Antibody Fv mutations at a mixed-charge site on PurS

How does an antibody fit a surface where acidic, basic and nonpolar side chains lie side by side? This site on the bacterial phosphoribosylformylglycinamidine synthase subunit PurS spans helix, strands and loops, and covering its nonpolar parts means displacing water from the charges nearby. All structures and binding effects here come from evaluating computer-modelled interfaces, and none is measured.

Target sequence: MTTQADGAKRWLAQVYVSLKPAVNDPQGLAVRDGLHMLGYDEVDGVRVGKYLTLTLSAPDQATAEARVAAMCEQLLANPVMERYEFQVSEADGEAQPRGEG

Starting Fv: VH: EVQLVQSGAEVKKPGSSVKVSCKASGYSFISRELHWVRQAPGQGLEWIGEINPASGEAKYNQKFKDRATLTVDKSTSTAYMELSSLRSEDTAVYYCARLPFFFPDEDSIVWGQGTLVTVSS VL: DIQMTQSPSSVSASVGDRVTITCKASQSINSWLAWYQQKPGKSPKLLIYKAPGLRSGVPSRFSDSGSGTDFTLTISSLQPEDFATYFCQQDYSDVITFGGGTKVEIK

Here is the predicted structure of the unmutated complex.
Amino acid sequence: MTTQADGAKRWLAQVYVSLKPAVNDPQGLAVRDGLHMLGYDEVDGVRVGKYLTLTLSAPDQATAEARVAAMCEQLLANPVMERYEFQVSEADGEAQPRGEG
Amino acid sequence: EVQLVQSGAEVKKPGSSVKVSCKASGYSFISRELHWVRQAPGQGLEWIGEINPASGEAKYNQKFKDRATLTVDKSTSTAYMELSSLRSEDTAVYYCARLPFFFPDEDSIVWGQGTLVTVSS
Amino acid sequence: DIQMTQSPSSVSASVGDRVTITCKASQSINSWLAWYQQKPGKSPKLLIYKAPGLRSGVPSRFSDSGSGTDFTLTISSLQPEDFATYFCQQDYSDVITFGGGTKVEIK
Repeated sequence: MTTQADGAKRWLAQVYVSLKPAVNDPQGLAVRDGLHMLGYDEVDGVRVGKYLTLTLSAPDQATAEARVAAMCEQLLANPVMERYEFQVSEADGEAQPRGEG
Repeated sequence: EVQLVQSGAEVKKPGSSVKVSCKASGYSFISRELHWVRQAPGQGLEWIGEINPASGEAKYNQKFKDRATLTVDKSTSTAYMELSSLRSEDTAVYYCARLPFFFPDEDSIVWGQGTLVTVSS
Repeated sequence: DIQMTQSPSSVSASVGDRVTITCKASQSINSWLAWYQQKPGKSPKLLIYKAPGLRSGVPSRFSDSGSGTDFTLTISSLQPEDFATYFCQQDYSDVITFGGGTKVEIK
């Protein structure tokens, strides 16, 4: 079955980015303080991170993974302050022709 | 499902080097940092360092910085730990591991089966 | 580096006993602490990752407490499969450190 000319398999990347433990999290502190004001005094701490879902086209999983890793290193995570991990899986969508342009 | 499979036991002479391999499967090798930890006989665990497989950047426990080298081969999903200038006190089981990372999609924490390195004359 | 001081180094106990293991950090690690179980000839196995509170299939007899510098793992009623060595680990800092271990032995 050759419905695509450029390897237009679709991939789902689930990317998790969090601050390194020792880095201050002002947003998490503000959320904790807000929860305390609402009566949730049992909450000792809150850490806020990013969960990104990306859909992308790539010919195979190894290529998709390499592209997502590059995105994390260049944009999605700050390597000084943050850690990331991700998972890449094949999306259940149909392959679409790409690069008519 | 996630597995870290290490190379076999080694017997080395003082002053030589050892290179232990750790082949990862069941997850995207470049998506997570990989750690190296050792355990001398009857002793506790000692962190050697970590490597980011995507960038190839490594961080080291200061104790090992001058003798340890962490590398990866992305094409085989394999990490390597090389320890040079071996001494008898380097006799230990060497582990590769995925150690705890914050939240929540994380599969179980995974350790390799360990590689015994014996340094004796 | 953050030193993790674990006590006792060993304990001799019988089935059904309550066992308490403590781990003290040389500085605050908030709750960035993990507990591992290791049986002879085996790799360590995660029991509890305190932040974010992950318990990896751990029987209810295992409980943890503490934050900051002082942490406790308690086994409320020791079972035959619980005879093992237990380690704490912090990953608050860039340099990961472990406690010295607590060997739980049969009396």

Binder residues are marked VH or VL, and unmarked residues belong to PurS. Numbering is sequential along each chain, with no antibody scheme applied. Each trial mutates the incumbent, the best design so far, and is compared with it.

Trial 1 is VL Y92F, at a CDR-L3 tyrosine that rests on P21 and A22 of a target loop. In silico, the mutation should not appreciably alter affinity, and the incumbent stays. Phenylalanine covers the same residues, which suggests that the hydroxyl adds little.

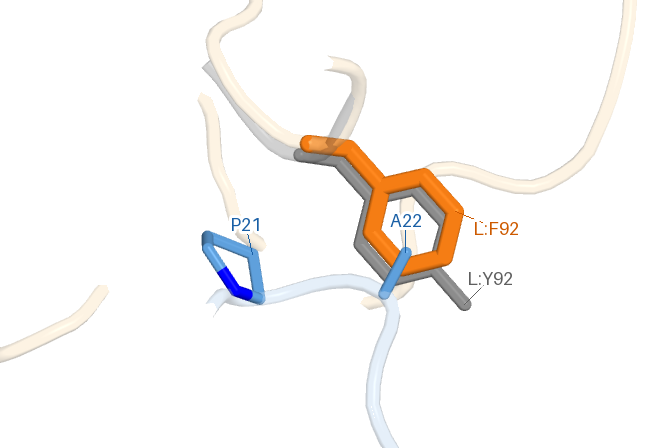
VL Y92F beside P21 and A22, with the old side chain gray, the new one orange and target residues blue. In every panel, a dashed line is a polar contact in that particular model; some don't hold up in repeat predictions, and the text doesn't count them.

Trial 2, VL Y92T, swaps the same ring on P21 and A22 for a small polar side chain. If we introduce it, we expect looser binding, so it is dropped. Threonine only grazes P21, and VL W32 also loses its packing there. VH S31 gains a backbone-to-backbone hydrogen bond with F86 and VH F101 reaches S18, but these apparently cannot make up for uncovering the loop.

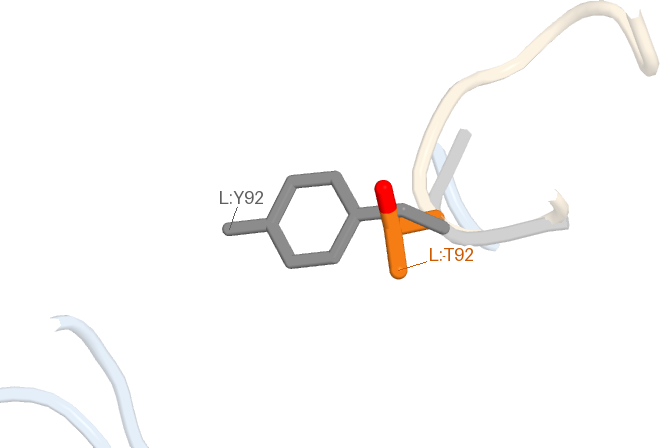
VL Y92T, with the old binder overlaid on the new pose and no target residue near enough to draw.

Trial 3 combines VH I30M, VH E33K, VH D105M and VL Y92D. In the incumbent, VH I30 lies against helix residues E65, A66 and A69, VH E33 brushes R83, VH D105 brushes Q87, and VL Y92 covers P21 and A22. Computed for this set: weaker binding, and it is discarded. The complex cannot be placed reliably, so the new contacts are unknown. A lysine near R83 and the loss of the VL ring are plausible but unseparated causes.

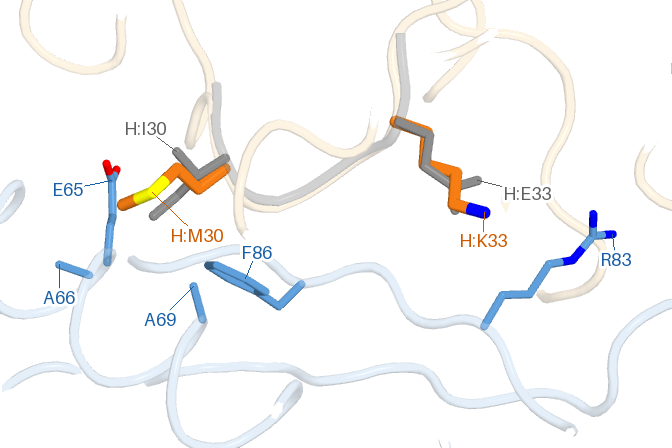
VH I30M and VH E33K with E65, A66, A69, R83 and F86.

Trial 4 is VH F101M, in CDR-H3, where the ring lies across strand residues R83, Y84 and E85. In silico, affinity should stay about the same, and the incumbent stands. Methionine holds R83 and Y84 but not E85, so a flexible nonpolar chain seems an adequate substitute.

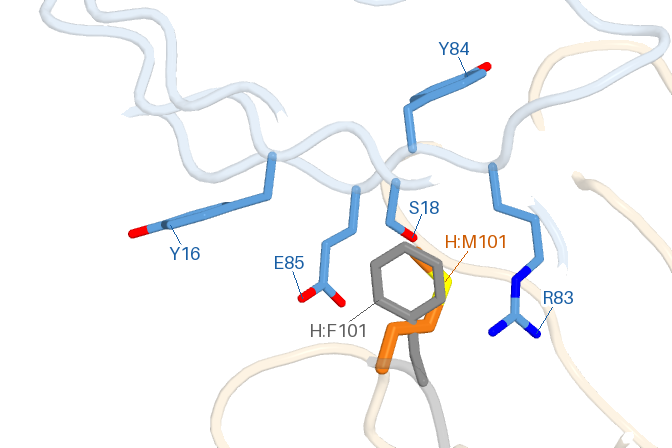
VH F101M with Y16, S18, R83, Y84 and E85.

Trial 5 pairs VH S28Y with VL D91F. The serine touches and hydrogen bonds to E65, while the aspartate is at the fringe of P21 and R83. If we introduce both, we expect much looser binding, and neither is kept. No dependable pose emerges to explain this, although either ring might crowd a space that held a small residue.

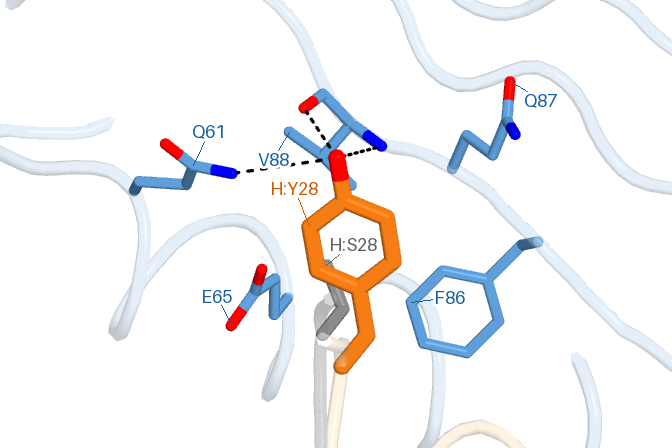
VH S28Y with Q61, E65, F86, Q87 and V88.

Trial 6 is VL I29D, at a CDR-L1 residue with no lasting target contact. Computed for this mutation: weaker binding, so isoleucine stays. The aspartate also stays off the target, yet VL W32 and VL Y92 leave P21, and VH S31 loses its hydrogen bond to the F86 backbone. Meanwhile the VH F102 backbone bonds to E85, and VL D91 forms a salt bridge with R83. The isoleucine probably supports its loop from within, a role that suits a charged group poorly.

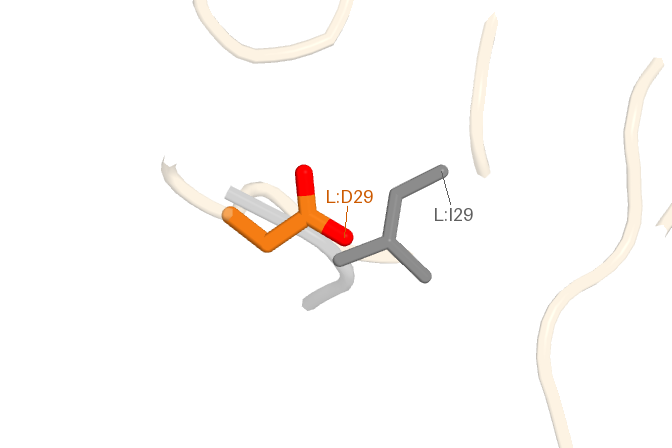
VL I29D, with no target residue near enough to draw.

Trial 7, VH F101L, again replaces the ring on R83, Y84 and E85. In silico, it should leave affinity much as it is, and it is not adopted. Leucine retains R83 and E85 but gives up Y84. Together with the methionine result, this suggests that nonpolar bulk is enough to match phenylalanine here.

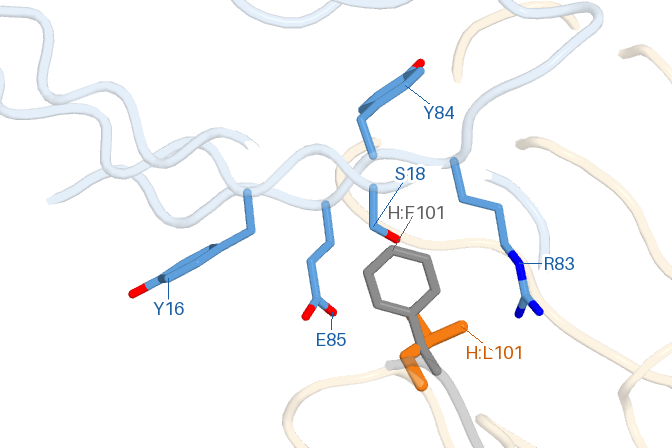
VH F101L with Y16, S18, R83, Y84 and E85.

Trial 8 combines VH S28A and VH S108R. The first serine touches and hydrogen bonds to E65, and the second, in CDR-H3, has no regular partner on the target. If we introduce the pair, we expect tighter binding, and this becomes the incumbent. VH A28 still sits against E65 without the hydrogen bond, while VH R108 forms a salt bridge with E85. The new charge pair is a likely contributor, but neither mutation is tested alone.

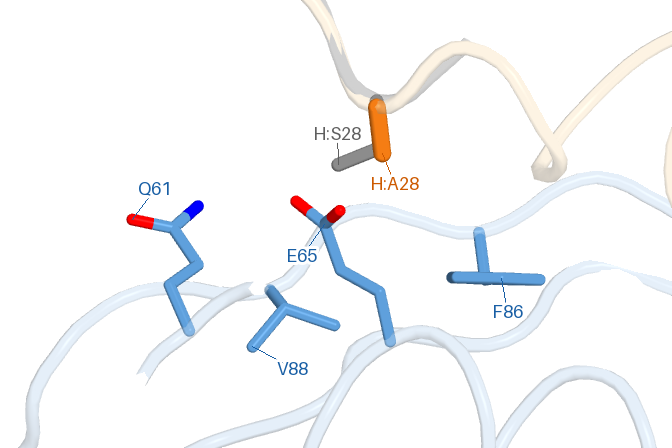
VH S28A with Q61, E65, F86 and V88.

Trial 9 makes VH R32F, VH N52F, VH F101N and VH R108I. Both arginines form salt bridges with E85, the asparagine hydrogen bonds to E73, and the phenylalanine spans R83 to E85. Computed for the group: far weaker binding, and it is rejected. The salt bridges and the E73 bond disappear, and VH I108 has no stable contact. VH F32 and VH F103 lie against E85, VH F52 meets Y84, and VH N101 hydrogen bonds to E85. Surrounding a carboxylate with nonpolar groups in place of counter-charges may be costly, as may the lost bulk at VH 101.

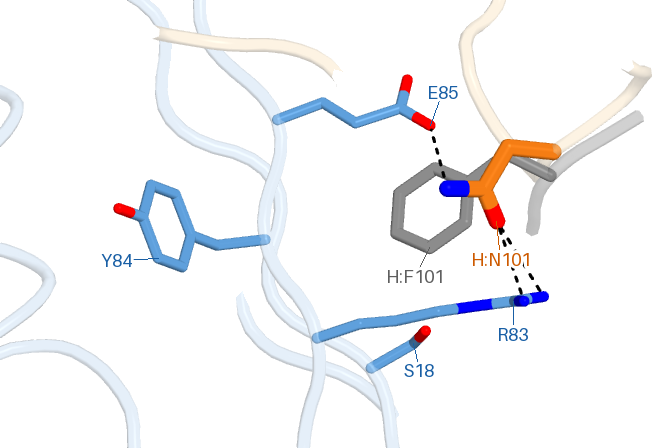
VH F101N with S18, R83, Y84 and E85.

Trial 10 makes VH I30M, VH F101R, VL D91Q and VL Y92F. The old VH residues cover the helix and the R83 to E85 strand, respectively; VL D91 skims P21 and R83, and VL Y92 rests on P21 and A22. In silico, the set should hardly alter affinity, so the incumbent remains. VH M30 holds A66 and A69, VL Q91 skims P21, and VL F92 keeps the loop covered. VH R101 hydrogen bonds to the Y84 backbone but presses its charge against R83. Elsewhere, VH A28 meets F86, VH A54 meets E73, and VL D94 pairs with K20. Gains and repulsion may cancel.

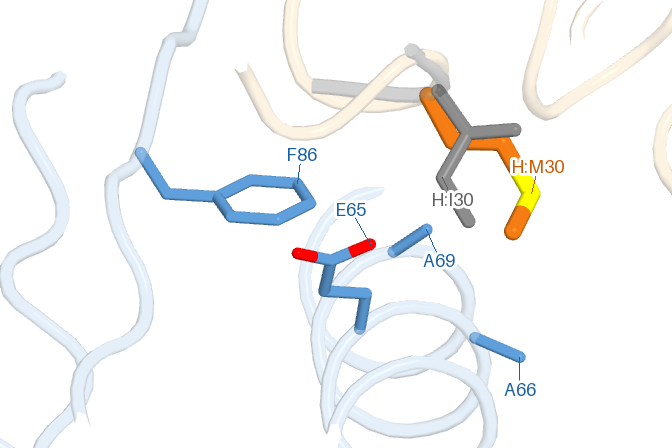
VH I30M with E65, A66, A69 and F86.

Trial 11 is VH I30L, at the CDR-H1 isoleucine on E65, A66 and A69. If we introduce it, we expect tighter binding, and it joins the incumbent. Leucine keeps A66 and A69 and releases E65, while VH A54 settles against E73. Branching farther from the backbone may fit the small helix alanines better. Methionine makes similar contacts in trial 10 without a net gain, though other mutations cloud that comparison.

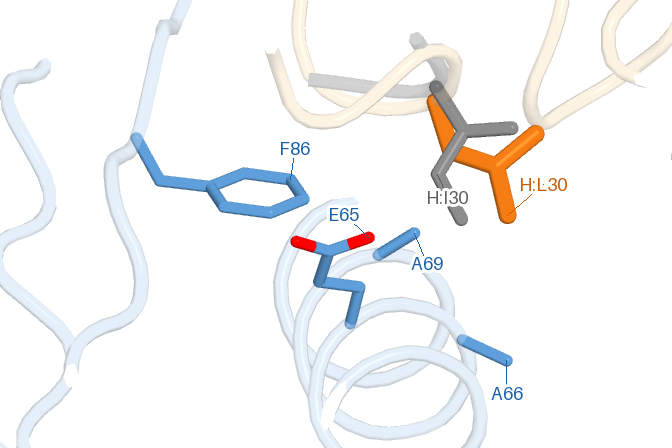
VH I30L with E65, A66, A69 and F86.

Trial 12, VL Y92L, puts an aliphatic chain in place of the ring on P21 and A22. Computed for this mutation: weaker binding, and tyrosine stays. Leucine touches the same residues and VL W32 gains R47, so the contacts alone do not explain the drop. With phenylalanine tolerated but threonine and leucine disfavored, the likely preference is for a flat aromatic face against proline.

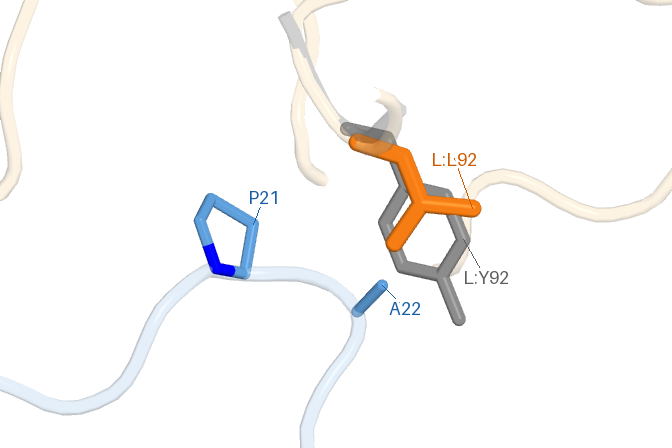
VL Y92L with P21 and A22.

Trial 13 makes VH A28T, VH F102S, VH R108D and VL W32I. Beforehand, VH A28 touches E65 and F86, VH F102 lies along Y16, V17 and S18, VH R108 pairs with E85, and VL W32 rests on P21. In silico, these should lower affinity sharply, and they are discarded. VH S102 and VL I32 lose steady contact, and VH D108 brings negative charge near E85. Lost aromatic packing and repulsion probably outweigh the new hydrogen bonds, from VH T28 to E65 and between the VL Y92 and A22 backbones.

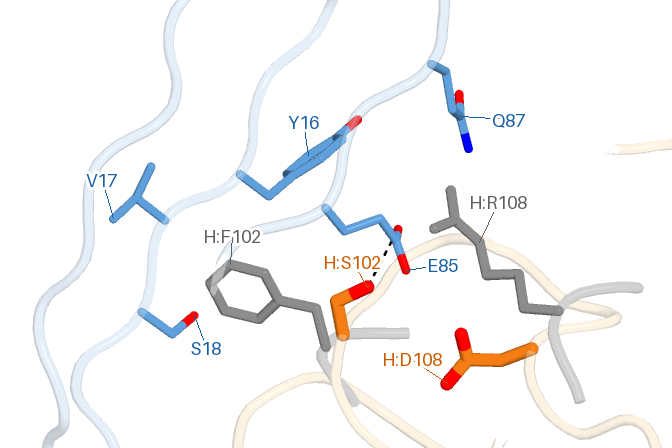
VH F102S and VH R108D with Y16, V17, S18, E85 and Q87.

Trial 14 makes VH K59Q, VH F101W, VH D107K and VL S31N. VH K59 sits near the like-charged K20, VH F101 spans R83 to E85, and the others have no persistent target contact. If we introduce them, we expect tighter binding, and all enter the incumbent. VH W101 keeps the strand contacts, reaches Y16 and hydrogen bonds to E85. VH Q59 grazes K20 and R83, while VH K107 and VL N31 stay off the target. VH F102 moves from Y16 to R47 and V48. VH R32 and VH R108 lose their E85 salt bridges, and VH R32 bonds to the Y84 backbone. The larger ring with its NH donor and relief of lysine repulsion could both help, but their shares are unknown.

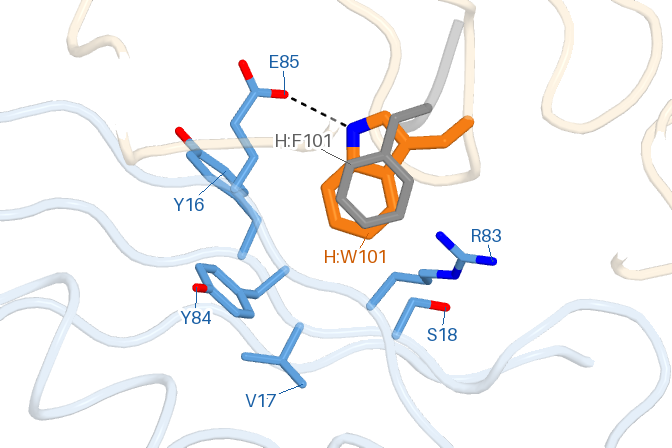
VH F101W with Y16, V17, S18, R83, Y84 and E85.

Trial 15 makes VH A28S, VL D91E, VL Y92T and VL V95P. VH A28 touches E65, VL D91 brushes P21, VL Y92 covers P21 and A22 with a backbone hydrogen bond to the latter, and VL V95 has no stable contact. Computed for the set: far weaker binding, so it is rejected. VH S28 hydrogen bonds to E65 and meets F86, VL E91 still brushes P21, and VL P95 stays clear. VL T92 keeps only the backbone bond, VH R32 loses Y84, and VL D94 loses a salt bridge with R83. The missing ring probably contributes, as in trial 2, and proline may also reshape CDR-L3.

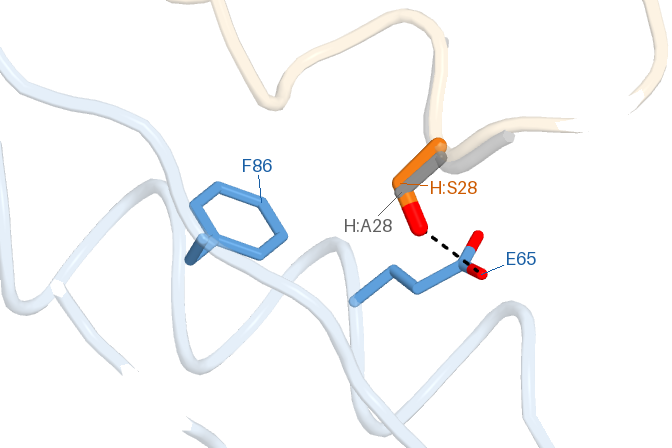
VH A28S with E65 and F86.

Trial 16 is VL V95L, at the same valine with no stable target contact. In silico, it should not noticeably alter affinity, and the incumbent is retained. Leucine also stays off the target. VH R108 regains its E85 salt bridge, which suggests that this pair adds little in this setting.

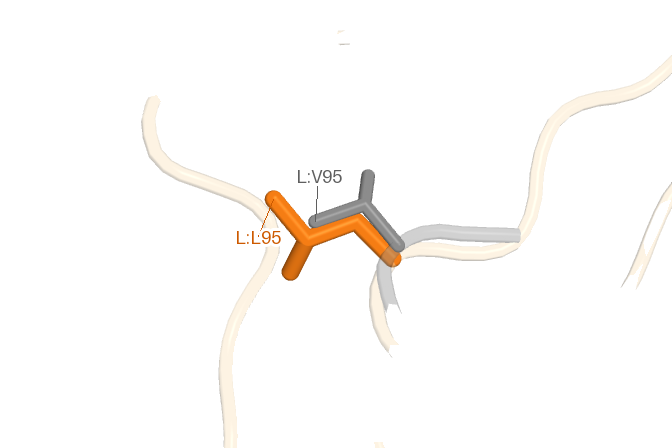
VL V95L, with no target residue near enough to draw.

The best design overall comes from trial 14 and carries VH S28A, VH I30L, VH K59Q, VH F101W, VH D107K, VH S108R and VL S31N. It is predicted to bind far better than the start, and its interface is modelled with confidence.

Final Fv: VH: EVQLVQSGAEVKKPGSSVKVSCKASGYAFLSRELHWVRQAPGQGLEWIGEINPASGEAQYNQKFKDRATLTVDKSTSTAYMELSSLRSEDTAVYYCARLPWFFPDEKRIVWGQGTLVTVSS VL: DIQMTQSPSSVSASVGDRVTITCKASQSINNWLAWYQQKPGKSPKLLIYKAPGLRSGVPSRFSDSGSGTDFTLTISSLQPEDFATYFCQQDYSDVITFGGGTKVEIK

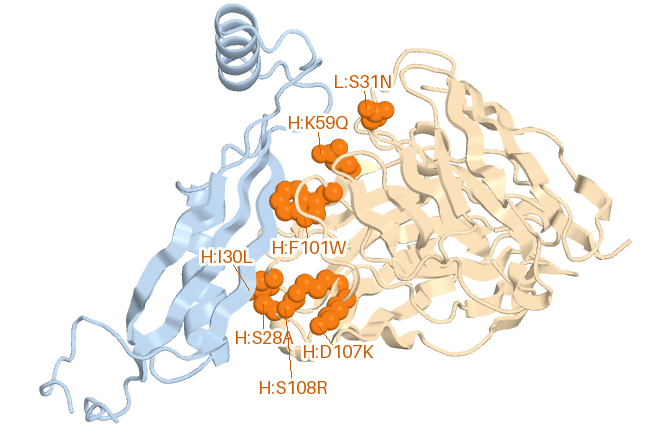
The final complex, with PurS pale blue, the Fv pale orange and side chains that differ from the start as orange spheres.

The predictions favor an aromatic CDR-H3 across the PurS strands, with VH W101 on Y16 and R83 to E85, and VH F102 and VH F103 together covering Y16 to S18 and R47 to G49. At the P21 loop they favor tyrosine or phenylalanine at VL 92, alongside VL W32 and apparently supported by nonpolar VL I29. On the helix they favor leucine at VH 30 against A66 and A69, the only gain traced to a single mutation, with small VH A28 beside E65 and VH N52 bonded to E73.

Around this packing, the favored design offers complementary charges: VH E33, VH E50 and VL D94 pair with R83, and VH R98 with E85, while VH R32 bonds to the Y84 backbone and VH R108 rests on Q87. The predictions disfavor a nonaromatic residue at VL 92 and aspartate at VL 29. Less certainly, since the evidence comes from combined mutations, they also argue against bulky rings at VH 28 and VL 91, shrinking VH F102 or VL W32, and replacing the arginines near E85 with nonpolar or acidic side chains.